Student: How does a binder grip a surface where greasy helical patches lie among arginines and histidines? That is the problem posed by this site on a serine/threonine protein kinase from a Rhodospirillaceae bacterium.

The target sequence, possibly a single domain, is: MAGERPSESDWEVIAVLKRDLFGRIEYGRHGDGAPITRRLPREAPWPTRPLAWFFAHREAKALRRLAGLEGVPALISWQGGVLERSYLPGKTLMDQPVTDPAFYPKALALLHRIHRRGVAHNDLAKRGNWVVTEAGEPVIIDFQLSRCRNRRGFIFRTMAREDLRHLLKHKRKNCPQHLTAKERAVVEKKTPFAHIWMVIYQKPYRFITRRLIGWADQEGRGLRR

The starting 90-residue minibinder is: MSYERFRRTARRAFRALLRSDDPEIRRLARRFRRGELDLDSEEGVRFLDALFQQMRRIDPEFRELTPWAPDDDSEGFELLFRELIGDDDD

Backbone model:
Amino acid sequence: MAGERPSESDWEVIAVLKRDLFGRIEYGRHGDGAPITRRLPREAPWPTRPLAWFFAHREAKALRRLAGLEGVPALISWQGGVLERSYLPGKTLMDQPVTDPAFYPKALALLHRIHRRGVAHNDLAKRGNWVVTEAGEPVIIDFQLSRCRNRRGFIFRTMAREDLRHLLKHKRKNCPQHLTAKERAVVEKKTPFAHIWMVIYQKPYRFITRRLIGWADQEGRGLRR
Amino acid sequence: MSYERFRRTARRAFRALLRSDDPEIRRLARRFRRGELDLDSEEGVRFLDALFQQMRRIDPEFRELTPWAPDDDSEGFELLFRELIGDDDD
Repeated sequence: MAGERPSESDWEVIAVLKRDLFGRIEYGRHGDGAPITRRLPREAPWPTRPLAWFFAHREAKALRRLAGLEGVPALISWQGGVLERSYLPGKTLMDQPVTDPAFYPKALALLHRIHRRGVAHNDLAKRGNWVVTEAGEPVIIDFQLSRCRNRRGFIFRTMAREDLRHLLKHKRKNCPQHLTAKERAVVEKKTPFAHIWMVIYQKPYRFITRRLIGWADQEGRGLRR
Repeated sequence: MSYERFRRTARRAFRALLRSDDPEIRRLARRFRRGELDLDSEEGVRFLDALFQQMRRIDPEFRELTPWAPDDDSEGFELLFRELIGDDDD
């Protein structure tokens, strides 16, 4: 008979960081170890639980590809409906906008390294997914909407460009006097992006959007990080 | 690019994929026509990549509007970041 799983027997919850459609995020530690975070899709509301599990699995896949990269969480484990990741301390762009222009080239470099690993994040419009360390270094978190590709083909590069555009929209908002003409062109350039996304995601996006929007209107405004 | 032009180009590209010299691409195109291809799968993404690259080959406007995705060049993606980071970021 297998004994009690280690993640259950010695886990200490220090704080609950977030509860939303995709479950709970806990900040805690095993025994006297370094603090980590847990995403718990098994705690999602029952109508969204299968989707929450699917997105946690996507995050685990992305973090495996990003193993060893500074500025993203390290995957610790994904088992039993519990996703454990290292914690990178700092304040999100939601907590405090970043007006220091030196931040944005660093964030661009981090995003480039993520994309070179074949990972597109797909949720970088969300300010809570950008963390700034005490030293002013960027961190990107929450890869649950990510897509991983071995080849960086058309679809991947389209997703990667949208990641980039959202980072530059944050720069435009927080640091407009330092937005270069090239950066402005990326943010503002009209492309057939909407047409492309209608082809790619029409069926699954409509299904996901209908379920999430209906539930979120009843339960939304969960805890923020 | 108007949505009508986009659809026409996509249909033309799709018809070309049905006659592709690459038997794998022909197979994926036939599966897509039959509704048997999951566009979220690795095969579905491979089909979509082929479709959009064919659209770039036949429609100069689509090609101009998708500069990050040249057919033969993984380096095009790197160029996008180099233009933004610049040499002075060293």

Tutor: It has to cover nonpolar side chains while giving nearby polar groups partners to replace water. All structures and binding outcomes here are computed, not measured. Each step makes a swap in the binder and compares the result with the reference, the best design so far.

Student: What does D73E do? The binder's D73 makes a backbone hydrogen bond with the target's R157.

Tutor: Predicted binding is about the same, so the reference stays. E73 lacks that bond and lies against the target's R152 and R157. Either acid seems to suit these positive neighbours.

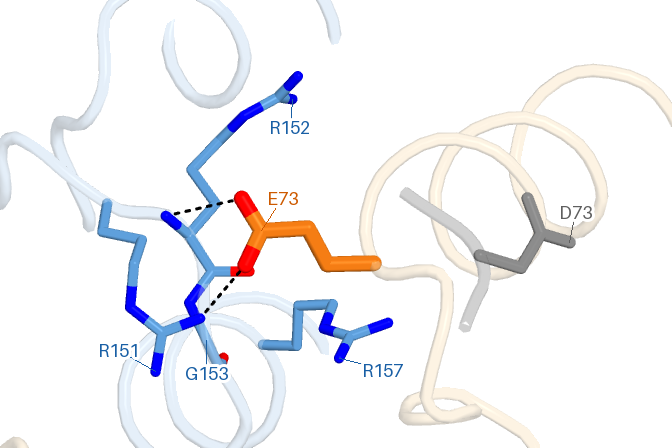
D73E near target R152 and R157, with the old binder overlaid on the new pose, the old side chain gray, the new orange and target residues blue. Only one of the repeated predictions is pictured each time, with dashes for its possible hydrogen bonds; only those that persist from model to model count as bonds in the text.

Student: And P70T? This loop proline also bonds to the target's R157 through the backbone.

Tutor: The variant is expected to be a stronger binder and becomes the reference. T70 keeps the same bond, so the contacts don't explain the gain. Perhaps the loop settles more easily without proline's rigid ring.

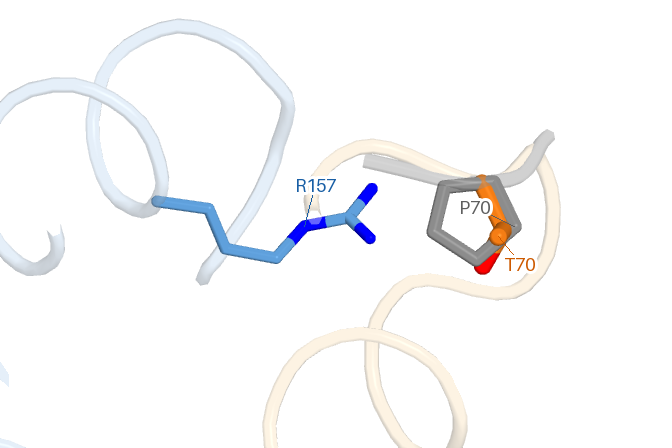
P70T beside target R157, with the old binder overlaid on the new pose.

Student: L65 rests against the target's P192. What happens with L65D?

Tutor: The predicted effect is strongly negative, and the swap is dropped. The variant cannot be placed reliably on the target. A short, charged side chain is probably a poor substitute for leucine against a nonpolar proline ring.

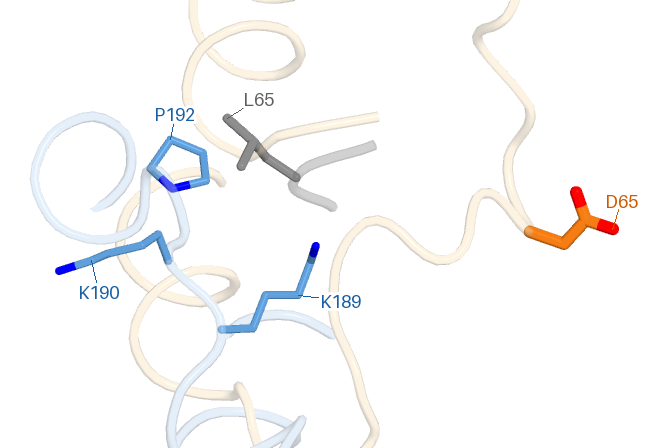
L65D near target K189, K190 and P192, with the variant overlaid on the earlier pose.

Student: What about I85A, where the isoleucine in helix 5 touches the target's L108?

Tutor: It is predicted to be harmless, though no improvement, so I85 stays. Alanine makes no lasting contact with the target, which suggests that the L108 contact contributes little.

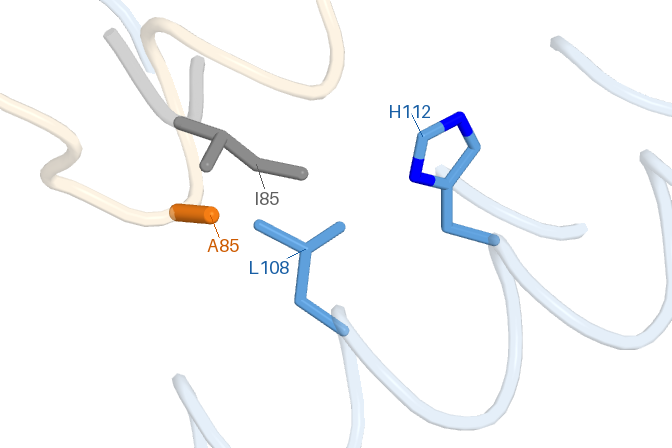
I85A near target L108 and H112.

Student: L39, in a loop, only grazes the target's V199. How does L39Y fare?

Tutor: Predicted binding hardly moves, and the reference stands. Tyrosine reaches the target's I200, while the binder's Y3 picks up M198. Extra contact evidently need not bring a gain.

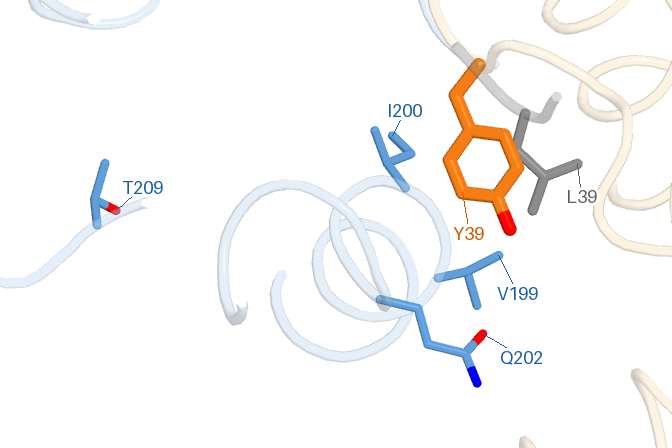
L39Y near target V199, I200, Q202 and T209.

Student: F81, in helix 5, leans on the target's H112. What comes of F81Y?

Tutor: Predicted binding is stronger, and Y81 joins T70 in the reference. It nestles among the target's L108, H112, H115 and L164, hydrogen bonding to H115 and the backbone of L111 and H112. The binder's L84 loses touch with K182. Tyrosine likely suits this mixed pocket because its ring covers the leucines while its hydroxyl finds polar partners.

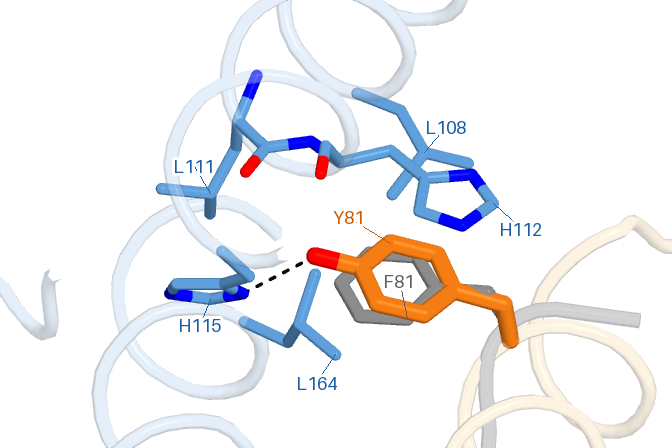
F81Y among target L108, L111, H112, H115 and L164.

Student: Back at L65, against the target's P192, what does L65E give?

Tutor: This variant is expected to be a much weaker binder, so leucine stays. Again no trustworthy bound arrangement emerges. Glutamate's extra length does not rescue an acid here, which points to a need for nonpolar contact, even with the target's lysines nearby.

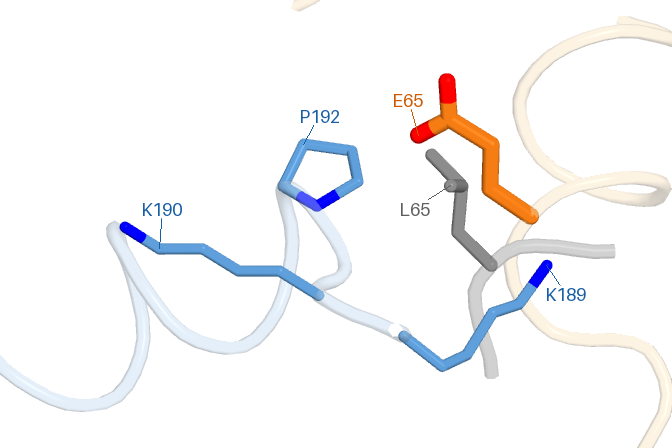
L65E near target K189, K190 and P192.

Student: D90, at the binder's C-terminus, just brushes the target's K182. And D90Y?

Tutor: The predicted effect is neutral, and D90 is retained. Tyrosine lies against the target's H112, and the binder's L84 gains L108. A chain end is often mobile, which may make its contacts worth little.

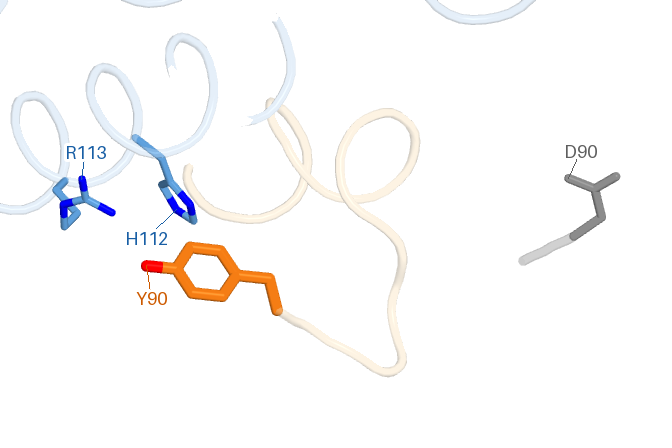
D90Y near target H112 and R113, with the old binder overlaid on the new pose.

Student: F6, in helix 1, covers the target's H195, I196 and V199. What about F6L?

Tutor: That swap is predicted to be helpful and is carried forward. L6 keeps H195 and V199 and trades I196 for M198. Elsewhere, the binder's E42 gains a hydrogen bond to N150 and L48 reaches I200, while F62 and T66 leave P192 and L84 leaves V186. The smaller side chain may let the binder seat differently, so the benefit need not be local.

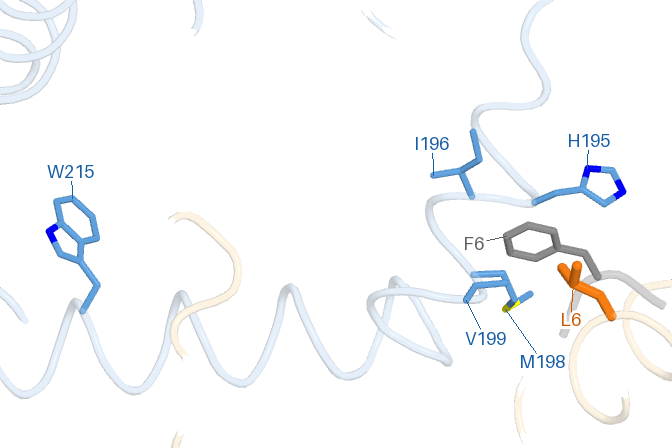
F6L near target H195, I196, M198, V199 and W215.

Student: E64, in helix 4, has a backbone hydrogen bond with the target's K189. What does E64F do?

Tutor: Predicted binding is far weaker, and the swap is discarded. With no dependable placement for the variant, contacts cannot say why. Possibly an exposed ring disturbs this helix, or the acid's attraction to a positive surface is missed.

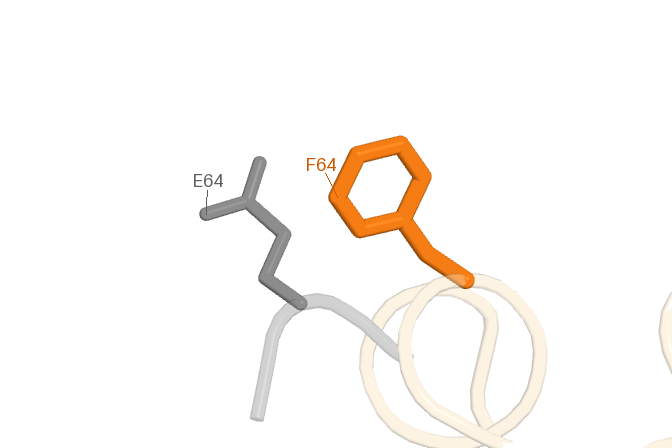
E64F with the variant overlaid on the earlier pose, where no target residue is close enough to be drawn.

Student: And E42D? This helix 3 glutamate touches the target's N150 and hydrogen bonds to its backbone.

Tutor: It is predicted to be harmless but no better, so E42 remains. Aspartate still hydrogen bonds to N150, although the binder's D73 loses G153. Either acid seems able to serve here.

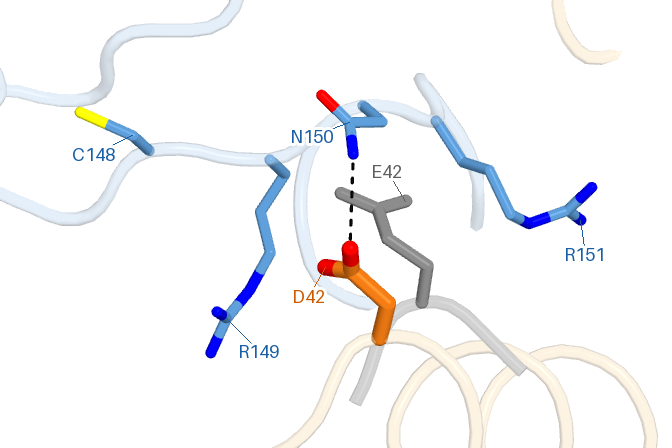
E42D near target C148, R149, N150 and R151.

Student: In the present reference, T70 bonds to the target's R157 through both backbone and side chain. What happens with T70Y?

Tutor: Predicted binding is essentially unchanged, and T70 stays. Y70 keeps only the backbone bond, with some contacts shifting elsewhere. That fits the idea that leaving proline matters more than threonine's particular side chain.

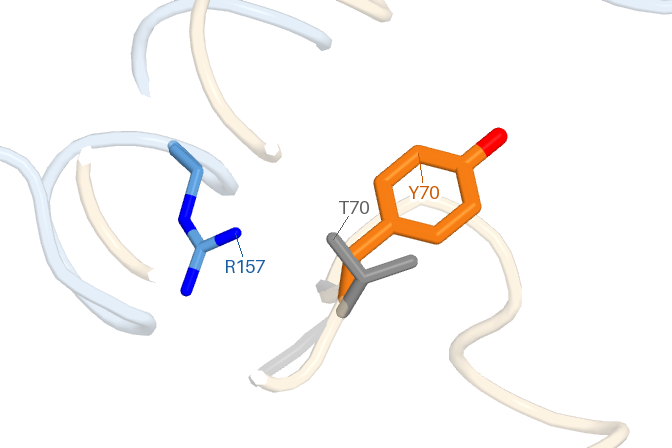
T70Y beside target R157.

Student: Y81 sits among the target's L108, L111, H112, H115 and L164, hydrogen bonded to H115. How does Y81D compare?

Tutor: The predicted effect is negative, so the reference keeps tyrosine. D81 hydrogen bonds to H112 but gives up the ring's packing, and the binder's E42 loses its bond to N150. Alongside phenylalanine's result, this suggests that the pocket prefers bulk and a polar tip together.

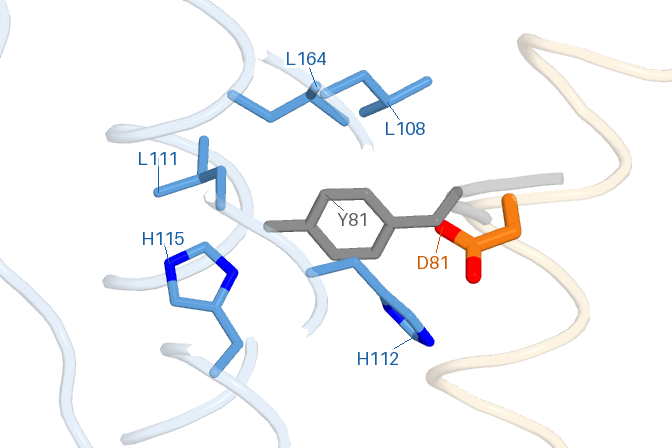
Y81D among target L108, L111, H112, H115 and L164.

Student: A69, in a loop, rests on the target's F154. What about A69G?

Tutor: It is predicted to be very harmful and is not kept. Glycine only skims F154 and R157. Other contacts rearrange, with the binder's L6 losing M198 and D40 moving its salt bridge from R149 to R58. Removing the methyl group probably both uncovers F154 and loosens the loop.

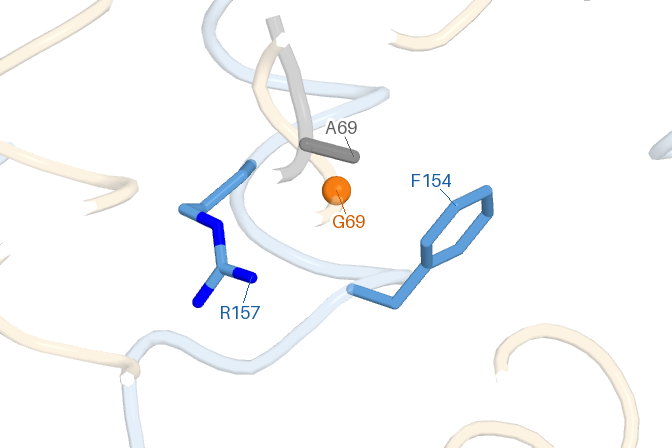
A69G near target F154 and R157.

Student: E78, in helix 5, hydrogen bonds to the target's H112. What does E78F give?

Tutor: The variant is expected to bind about as well, so the reference holds. The ring lies against the target's H112, H115, R116 and R152, and the binder's D72 takes over D73's salt bridge with R157. New packing may simply offset the lost bond.

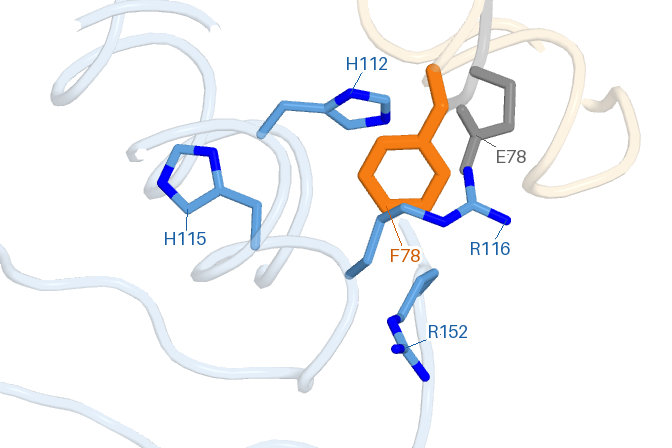
E78F near target H112, H115, R116 and R152.

Student: Which design comes out best overall?

Tutor: The one carrying P70T, F81Y and F6L. It is expected to be a much stronger binder than the start, and its interface is modelled with confidence.

Its sequence is: MSYERLRRTARRAFRALLRSDDPEIRRLARRFRRGELDLDSEEGVRFLDALFQQMRRIDPEFRELTPWATDDDSEGFELLYRELIGDDDD

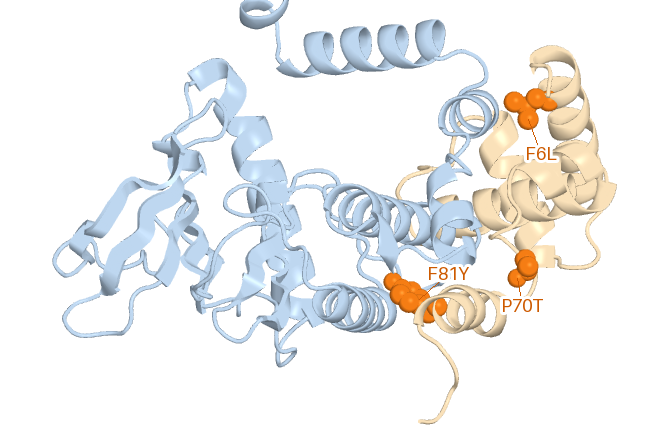
The whole final complex, with the target pale blue, the binder pale orange and side chains that differ from the start as orange spheres.

Student: So what does this target want from a binder?

Tutor: The predictions favor nonpolar contact with well-placed hydrogen bonds. On the binder, that means tyrosine at 81 for the target's pocket around H112 and H115, leucine at 65 against P192, alanine at 69 against F154, and leucine over phenylalanine at 6, beside H195 and V199. Position 70 does well with threonine or tyrosine, keeping the backbone bond to R157, and 64 is best left as glutamate.

The modelled interface also rests on the binder's F52, W68 and F77, and on D49 bonding to the backbone of the target's F154 and I155, though no swap tests these. Positions 39, 42, 73, 78, 85 and 90 tolerate the alternatives tried without a predicted gain. The predictions argue against acids at 65 or aspartate at 81, phenylalanine at 64, glycine at 69 and proline at 70.